Scientist: The target is Transmembrane protein 98, from the PVC group.

Target sequence: MVLIALAITSGLYGWIGARAARSLRSVADELCSVRPHIESVANAELPRRAVDVDRAISNMAPALRVLLPVLSRSEKHLSTRGLSHTALYSHVSQILKDIMDFNRKRKLRDADWALGHLKTIRDDASALESICRSL

Starting minibinder: SKEAEIRALQAQLQLLIDLYRPLEEIYREDREAAAEGDEEAEEEIEQVEEFMQMVTEAMRLVIRQIIELQNQ

Predicted starting complex, target first:
């Protein structure tokens, strides 16, 4: 009796952990498949003056266009698997939120806000790239 | 002693109860994901159902042993 209960709990907790690890690996692999675009955002040159922000937006837009659907799928995948508490989710969620906030609010805000928000997105991308390297 | 055996069985029952909770959550999440077209979740549902049945049967056996010891 004791050995059977211990074998069941040990095996199934192992299976639960392996399931979580597979989901994290799958998301990490998809993010790493678009790593050049993450790097492009993370290494983006941003202007000193806010009046030059439109050029920075145009330069960054192609990479953001590729990243947005990937980040959205990754956030949804981790959320539906009960992994919203992980560091990977936090970083995916943060950059996704910041990109979506930028897209939604850009026309309502001035150039100083836009430049500051692009710096935030660049920092988010740097953090995300670092996590992808550690996986 | 009988009391020590009952206490050990109660601890095992608690481990099984604690295990059932995350399995039930996974089952619920898989059902919701499958309804949205997630094929991986759809394939996993039958396996999770089997695991939940294993746990409930083990719980029933442990409860029966506790009752049998209490009736001695």
């Amino acid at each position: 009796m004791v050995l059977i209960a211990l074998a069941i709990t040990s095996g199934l907790y192992g299976w639960i952990g392996a399931r979580a690890a597979r989901s994290l690996r799958s998301v990490a692999d998809e993010l790493c498949s678009v790593r050049p675009h993450i790097e492009s955002v993370a290494n983006a040159e941003l202007p000193r003056r806010a009046v030059d922000v439109d050029r920075a937006i145009s330069n960054m837009a192609p990479a953001l266009r590729v990243l947005l659907p990937v980040l959205s799928r990754s956030e949804k995948h981790l959320s539906t698997r009960g992994l919203s508490h992980t560091a990977l989710y936090s970083h995916v969620s943060q950059i996704l939120k910041d990109i979506m906030d930028f897209n939604r609010k850009r026309k309502l805000r001035d150039a100083d806000w836009a430049l500051g928000h692009l710096k935030t997105i660049r920092d988010d991308a740097s953090a995300l790239e670092s996590i992808c390297r550690s996986l | 002693s009988k009391e020590a055996e009952i206490r050990a069985l109660q601890a095992q029952l608690q481990l099984l109860i604690d295990l059932y909770r995350p399995l039930e959550e996974i089952y619920r999440e898989d059902r919701e994901a499958a309804a949205e077209g997630d094929e991986e979740a759809e394939e996993e549902i039958e396996q999770v159902e089997e695991f939940m049945q294993m746990v409930t049967e083990a719980m029933r056996l442990v409860i029966r042993q506790i009752i049998e010891l209490q009736n001695q």

Colleague: Every structure and binding outcome here comes from a prediction rather than a measurement.

Scientist: The first round edits the binder with Leu23Ile + Gln47Tyr + Phe51Val. What happens?

Colleague: The modelled interface deteriorates sharply, so the starting design remains the current lead. On binder helix 1, position 23 shifts from target Ile16 to Leu12. On helix 2, Tyr47 still meets target Trp15, but Val51 loses the contact phenylalanine makes with it. Removing that aromatic ring may leave the hydrophobic patch poorly covered.

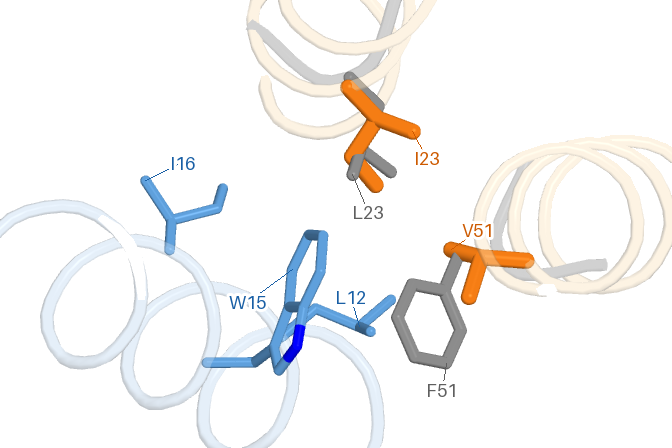
Leu23Ile + Phe51Val beside target Leu12, Trp15 and Ile16, with old side chains gray, new ones orange and target residues blue. These views use one predicted model apiece and draw its polar contacts as dashes; the text follows the consensus of the predictions, so the two can differ.

Scientist: What about Pro22Lys + Glu29Tyr + Met54Phe?

Colleague: Predicted binding is essentially unchanged, and the edits are not kept. Lys22 adds contact with target Tyr13, and Tyr29 rests against target Thr80 and Gly82. However, binder positions 54 and 23 let go of target Ile8 and Ile16, respectively. Gains and losses may cancel.

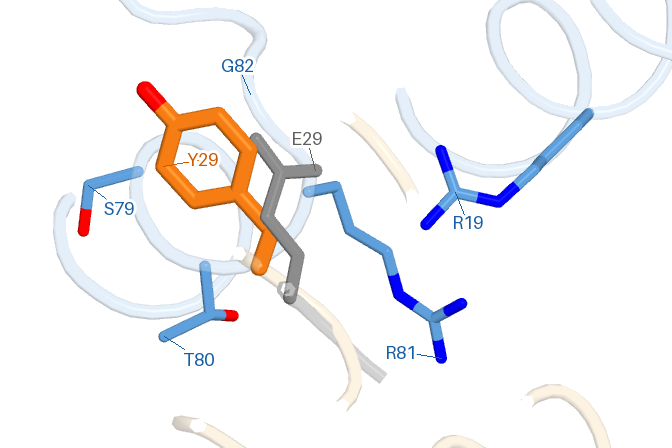
Glu29Tyr near target Arg19, Thr80, Arg81 and Gly82.

Scientist: And Gln12Met + Gln47Glu + Leu61Phe?

Colleague: That set is predicted to be strongly deleterious. Met12 adds target Met1, Phe61 retains it, and Glu47 gains a hydrogen bond to target Trp15. Yet binder Pro22 and Leu23 both leave target Ile16. That lost packing, or a charge beside the hydrophobic patch, could outweigh the gains.

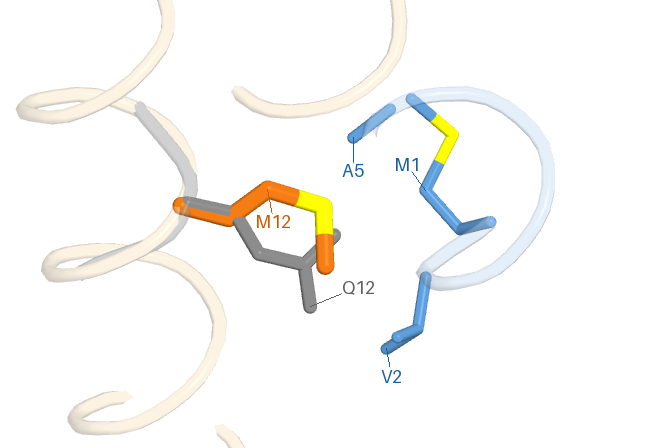
Gln12Met near target Met1, Val2 and Ala5, with the old binder laid onto the new pose.

Scientist: How does Leu16Ser + Leu23Ser fare?

Colleague: Predicted binding is greatly reduced, and the binder cannot be placed reliably. In the current lead, Leu16 only grazes target Ile8 and Thr9, while Leu23 lies against target Ile16. Small polar serines probably strip too much hydrophobic surface from helix 1.

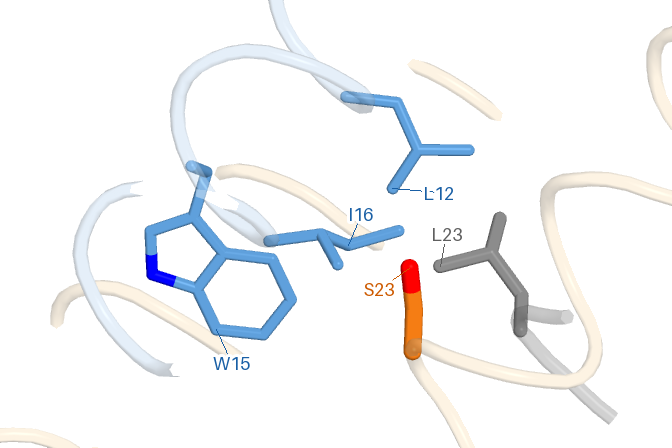
Leu23Ser with target Leu12, Trp15 and Ile16.

Scientist: What comes of Pro22Gln + Leu23Val + Glu44Arg?

Colleague: The modelled interface deteriorates severely, leaving no trustworthy arrangement to inspect. Beforehand, binder Pro22 and Leu23 cover target Ile16, and Glu44 forms a salt bridge with target Arg19. Reversing that charge plausibly causes repulsion, although the other edits may contribute.

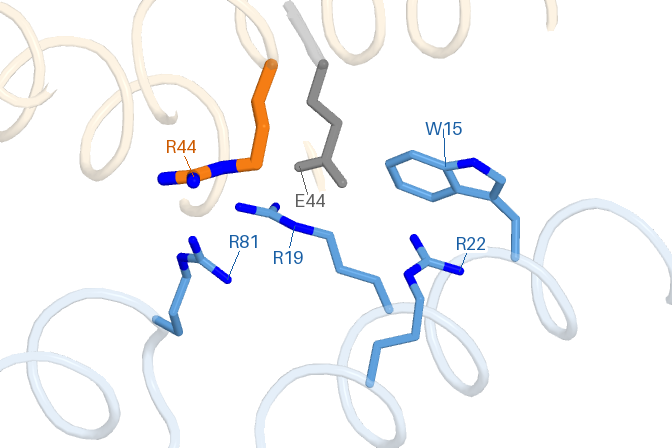
Glu44Arg with target Trp15, Arg19, Arg22 and Arg81.

Scientist: The next round is Tyr20Leu + Glu44Thr.

Colleague: Predicted binding is reduced, so the starting design stays. Binder position 20 has no lasting target contact either way. Thr44 gives up the salt bridge to target Arg19 and hardly reaches Trp15. Binder Glu29 and Glu40 form new salt bridges, but these apparently do not compensate.

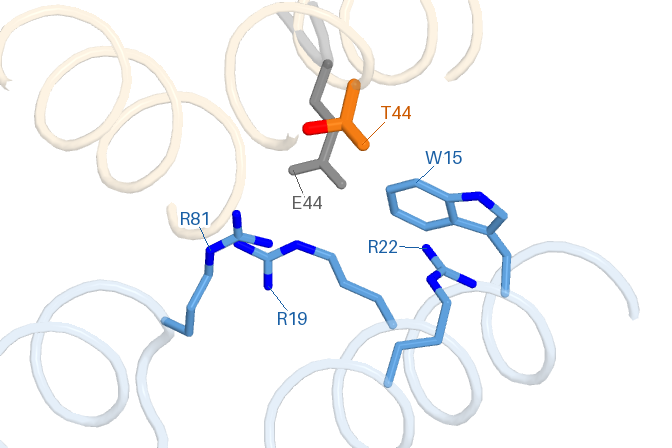
Glu44Thr with target Trp15, Arg19, Arg22 and Arg81.

Scientist: What about Leu19Val + Ala33Leu?

Colleague: The modelled interface improves, and this becomes the current lead. Where alanine makes no sustained contact, Leu33 reaches from helix 1 to target Lys76, His77, Thr80 and Arg81. Even charged side chains offer carbon stretches for leucine to lean on. The smaller Val19 loses target Ile8 but retains Thr9, Leu12 and Tyr13. The added packing at 33 is a plausible explanation, though neither edit is tested alone.

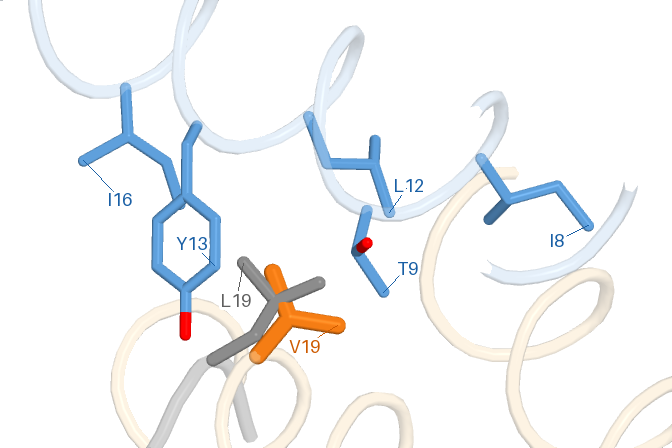
Leu19Val among target Ile8, Thr9, Leu12 and Tyr13.

Scientist: And Val19Leu + Leu33Ala + Gln47Glu?

Colleague: Predicted binding is greatly reduced, so the current lead stands. Leu19 regains target Ile8 but loses Tyr13, and Ala33 abandons the patch around target His77. Glu47 again hydrogen-bonds to target Trp15 while binder Pro22 and Leu23 leave target Ile16. This variant is simply the starting design with Gln47Glu, so the size of the drop suggests that the glutamate adds a cost of its own.

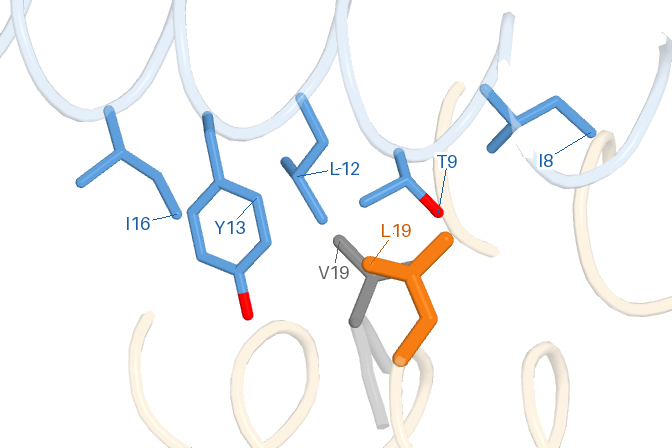
Val19Leu among target Ile8, Thr9, Leu12 and Tyr13.

Scientist: How does Gln12Val + Asp30Glu + Glu36Asp do?

Colleague: It is predicted to be deleterious. Both acidic replacements preserve their salt bridges, Glu30 with target Arg19 and Arg81, and Asp36 with target Lys76, but the shorter Asp36 no longer lies along that lysine. Val12 loses target Met1 and Ala5, and its side chain cannot make glutamine's hydrogen bond to the target Val2 backbone. Lost reach at either position may matter.

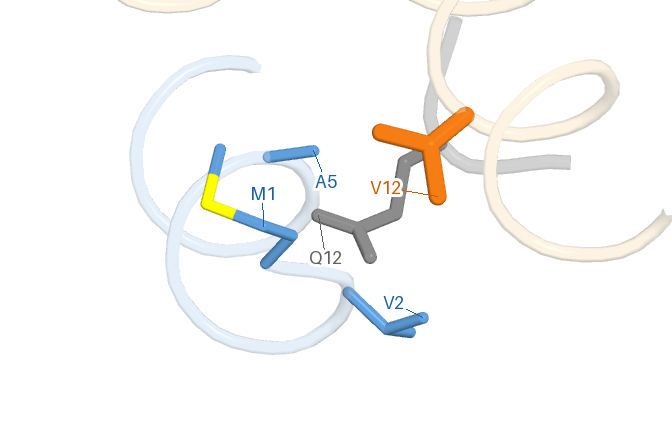
Gln12Val near target Met1, Val2 and Ala5.

Scientist: What happens with Leu15Ala + Val19Leu + Phe51Asn?

Colleague: The modelled interface deteriorates. Ala15 loses target Leu6, Leu19 lacks the backbone hydrogen bond to target Tyr13, and Asn51 keeps target Leu12 but loses Trp15. As with valine earlier, a smaller residue at 51 seems unable to span both, though the blame may be shared.

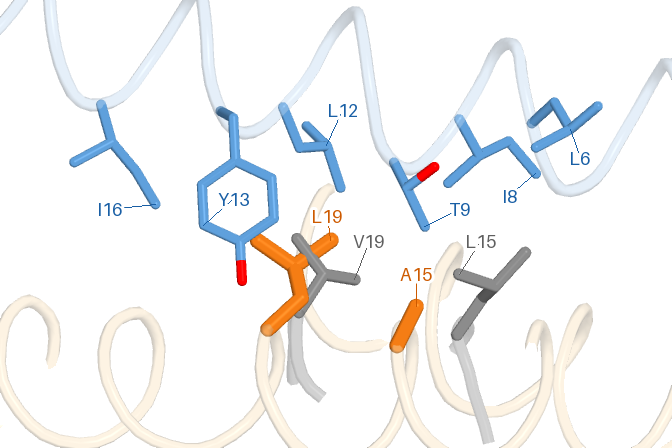
Val19Leu + Leu15Ala near target Leu6, Thr9, Leu12 and Tyr13.

Scientist: The next round is Ile26Val + Glu29Gln + Glu46Pro.

Colleague: Predicted binding is improved, and all three edits carry forward. Gln29 trades a salt bridge with target Arg19 for hydrogen bonds to that arginine and the target Thr80 backbone. An amide can both donate and accept, which may suit this spot between two target helices. Val26 stays against target Trp15 and Arg19 but loses Ile16. Pro46, in helix 2, has no regular target partner, so contacts do not explain its role.

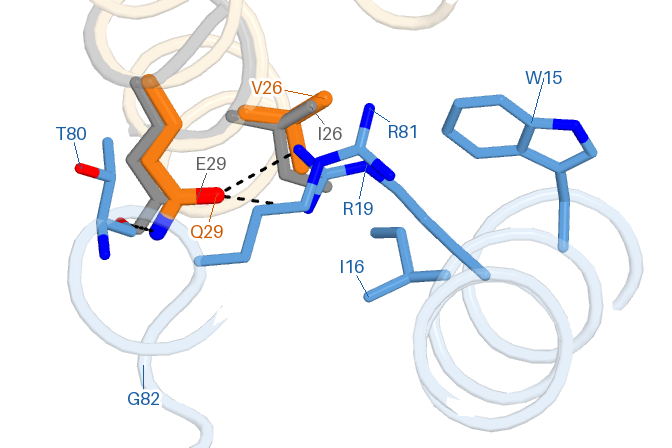
Glu29Gln + Ile26Val near target Trp15, Ile16, Arg19 and Thr80.

Scientist: What comes of Leu15Val + Asp38Phe + Glu44Asp?

Colleague: The combination is predicted to be beneficial and becomes the current lead. In the binder's loop, Phe38 replaces a hydrogen bond to target His77 with packing across Arg73, Lys76 and His77. Asp44 loses target Arg19 but still pairs with Arg22 and Arg81, while Val15 gives up target Leu6. The ring's broad surface may outweigh those losses, perhaps helped by binder Leu23 now meeting target Leu12 and binder Val48 meeting target Trp15.

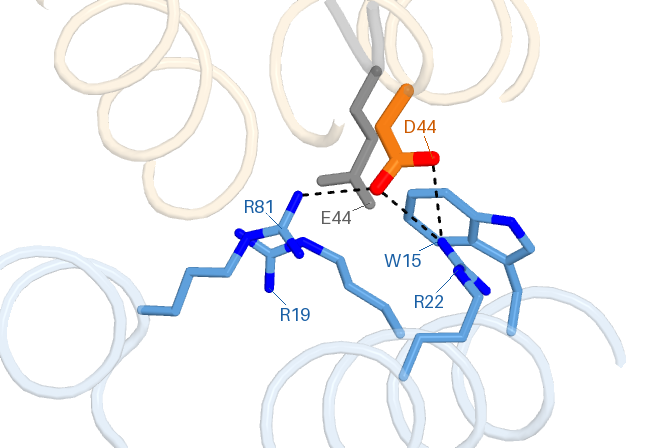
Glu44Asp with target Trp15, Arg19, Arg22 and Arg81.

Scientist: And Phe38Val + Glu40Pro + Gln65Met?

Colleague: The modelled interface deteriorates sharply. Val38 retains only target His77. Pro40 also touches that histidine, but forfeits glutamate's salt bridges to target Arg22 and Arg81. Binder position 65 stays out of steady contact. Less loop coverage and poorer charge pairing are both likely costs.

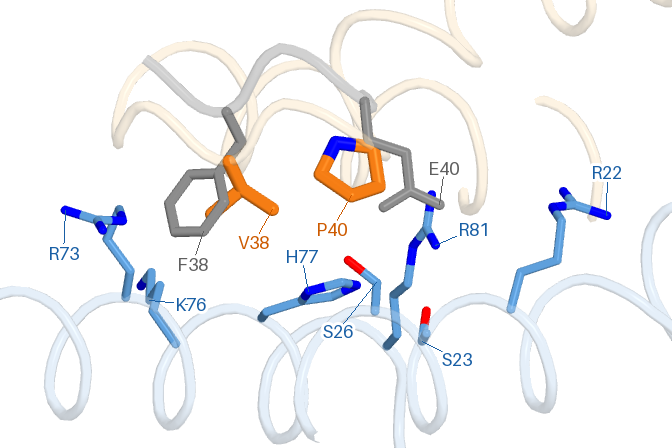
Glu40Pro + Phe38Val near target Arg22, Arg73, Lys76, His77 and Arg81.

Scientist: How about Leu23Phe + Glu32Arg + Leu33Ile?

Colleague: These are predicted to be strongly deleterious, and the complex is too uncertain to assign new contacts. Arg32 puts a positive charge where glutamate pairs with target Lys76. Phe23 may crowd target Leu12, and isoleucine, branching closer to the backbone, may not reproduce Leu33's fit around target His77 and Thr80.

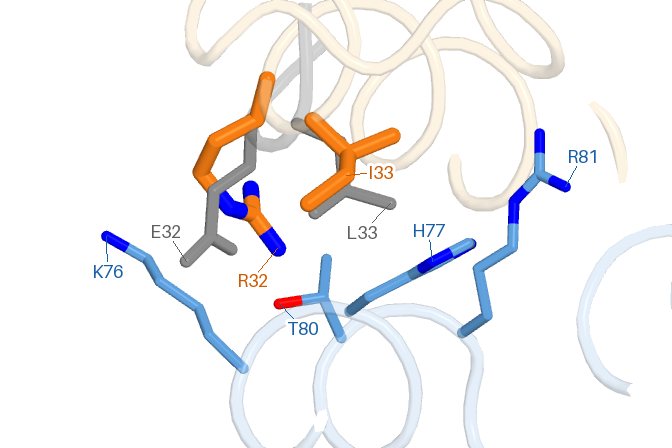
Leu33Ile + Glu32Arg with target Lys76, His77, Thr80 and Arg81.

Scientist: What does Asp30Thr + Glu36Met + Ala41Leu do?

Colleague: Predicted binding is greatly reduced, again without a dependable placement. The edits remove the charges that link binder Asp30 to target Arg19 and Arg81, and binder Glu36 to target Lys76. Ala41 only brushes target Arg81, and a bulkier leucine there might disturb neighboring salt bridges.

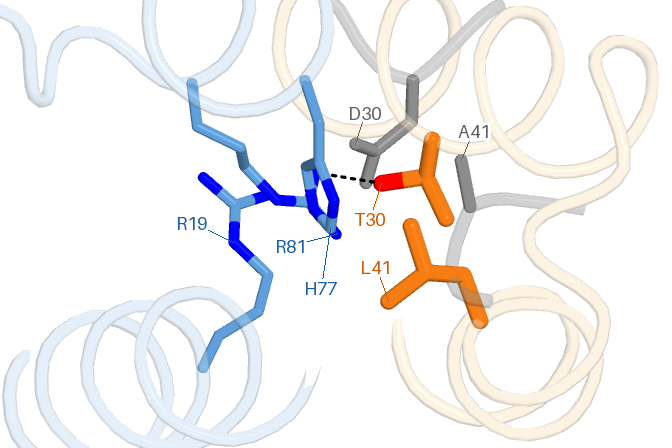
Asp30Thr + Ala41Leu with target Arg19, His77 and Arg81.

Scientist: The next round is Val26Asp + Asp44Ile + Phe51His.

Colleague: The modelled interface deteriorates severely. Asp26 gains a salt bridge to target Arg19 but loses Ile16, which Val26 touches in the current lead. Ile44 rests on target Trp15 and Arg19 but cannot pair with Arg22 or Arg81. The more polar His51 keeps target Leu12 and Trp15 but loses Gly11. Charged and hydrophobic groups appear to be poorly interchangeable here.

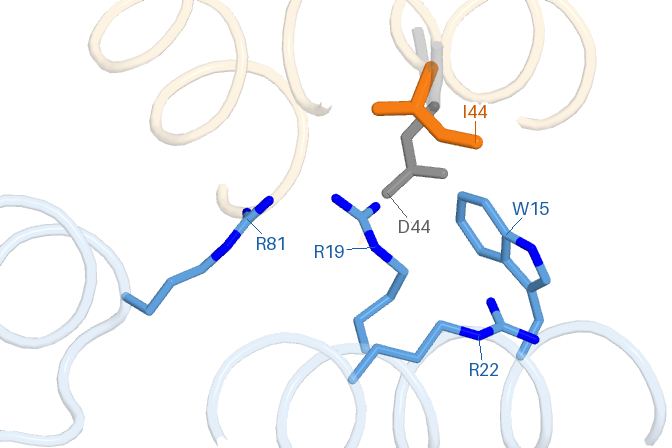
Asp44Ile with target Trp15, Arg19, Arg22 and Arg81.

Scientist: What about Ala8Val + Val15Ala + Glu36Asp?

Colleague: Predicted binding is reduced, and the edits are dropped. Binder position 8 has no persistent target contact, and Ala15 loses only a glancing one with target Thr9. Asp36 again keeps its salt bridge to target Lys76 without the packing. Both rounds containing Glu36Asp suggest that glutamate's extra carbon helps, though neither isolates it.

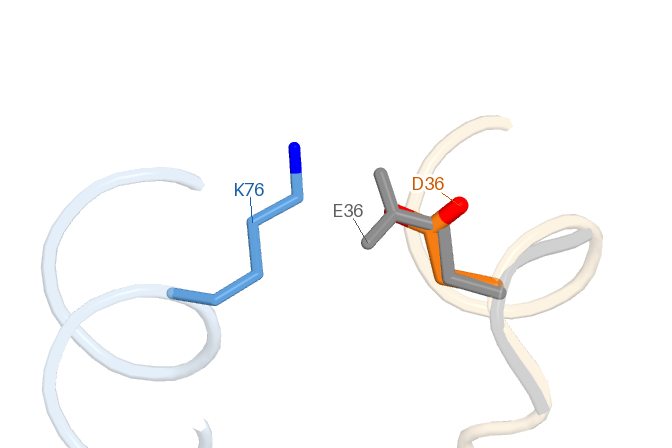
Glu36Asp beside target Lys76.

Scientist: Which design is best overall?

Colleague: The current lead, with predicted binding greatly improved over the start and a confidently modelled interface. It carries Leu15Val + Leu19Val + Ile26Val + Glu29Gln + Ala33Leu + Asp38Phe + Glu44Asp + Glu46Pro.

Final sequence: SKEAEIRALQAQLQVLIDVYRPLEEVYRQDRELAAEGFEEAEEDIPQVEEFMQMVTEAMRLVIRQIIELQNQ

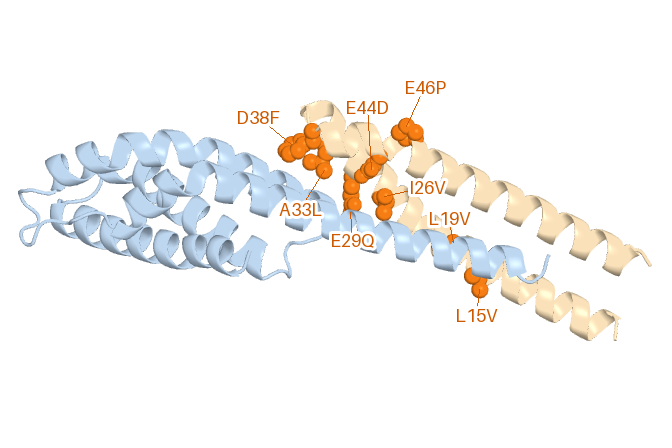
The whole final complex, with the target pale blue, the binder pale orange and side chains that differ from the start as orange spheres.

Scientist: So what does this target want from a binder?

Colleague: The predictions favor hydrophobic cover along the target's first helix, with binder Val19 on target Thr9, Leu23 on Leu12, Val26 on Ile16, and Phe51 spanning Gly11, Leu12 and Trp15. They also favor binder Leu33 and Phe38 against the patch around target Lys76 and His77.

Acids appear to suit the basic surface: binder Asp30, Glu40 and Asp44 face the cluster of target Arg19, Arg22 and Arg81, while binder Glu32 and Glu36 pair with target Lys76. Neutral amides at binder positions 12 and 29 hydrogen-bond to the target backbone, and another at 47 rests on target Trp15.

Because edits come in groups, individual preferences remain inferences. The predictions argue against removing or reversing those acids, shortening binder Glu36, shrinking Phe38 or Phe51, replacing Leu23, or putting a negative charge at 26 or 47, even when it gains a salt bridge or hydrogen bond.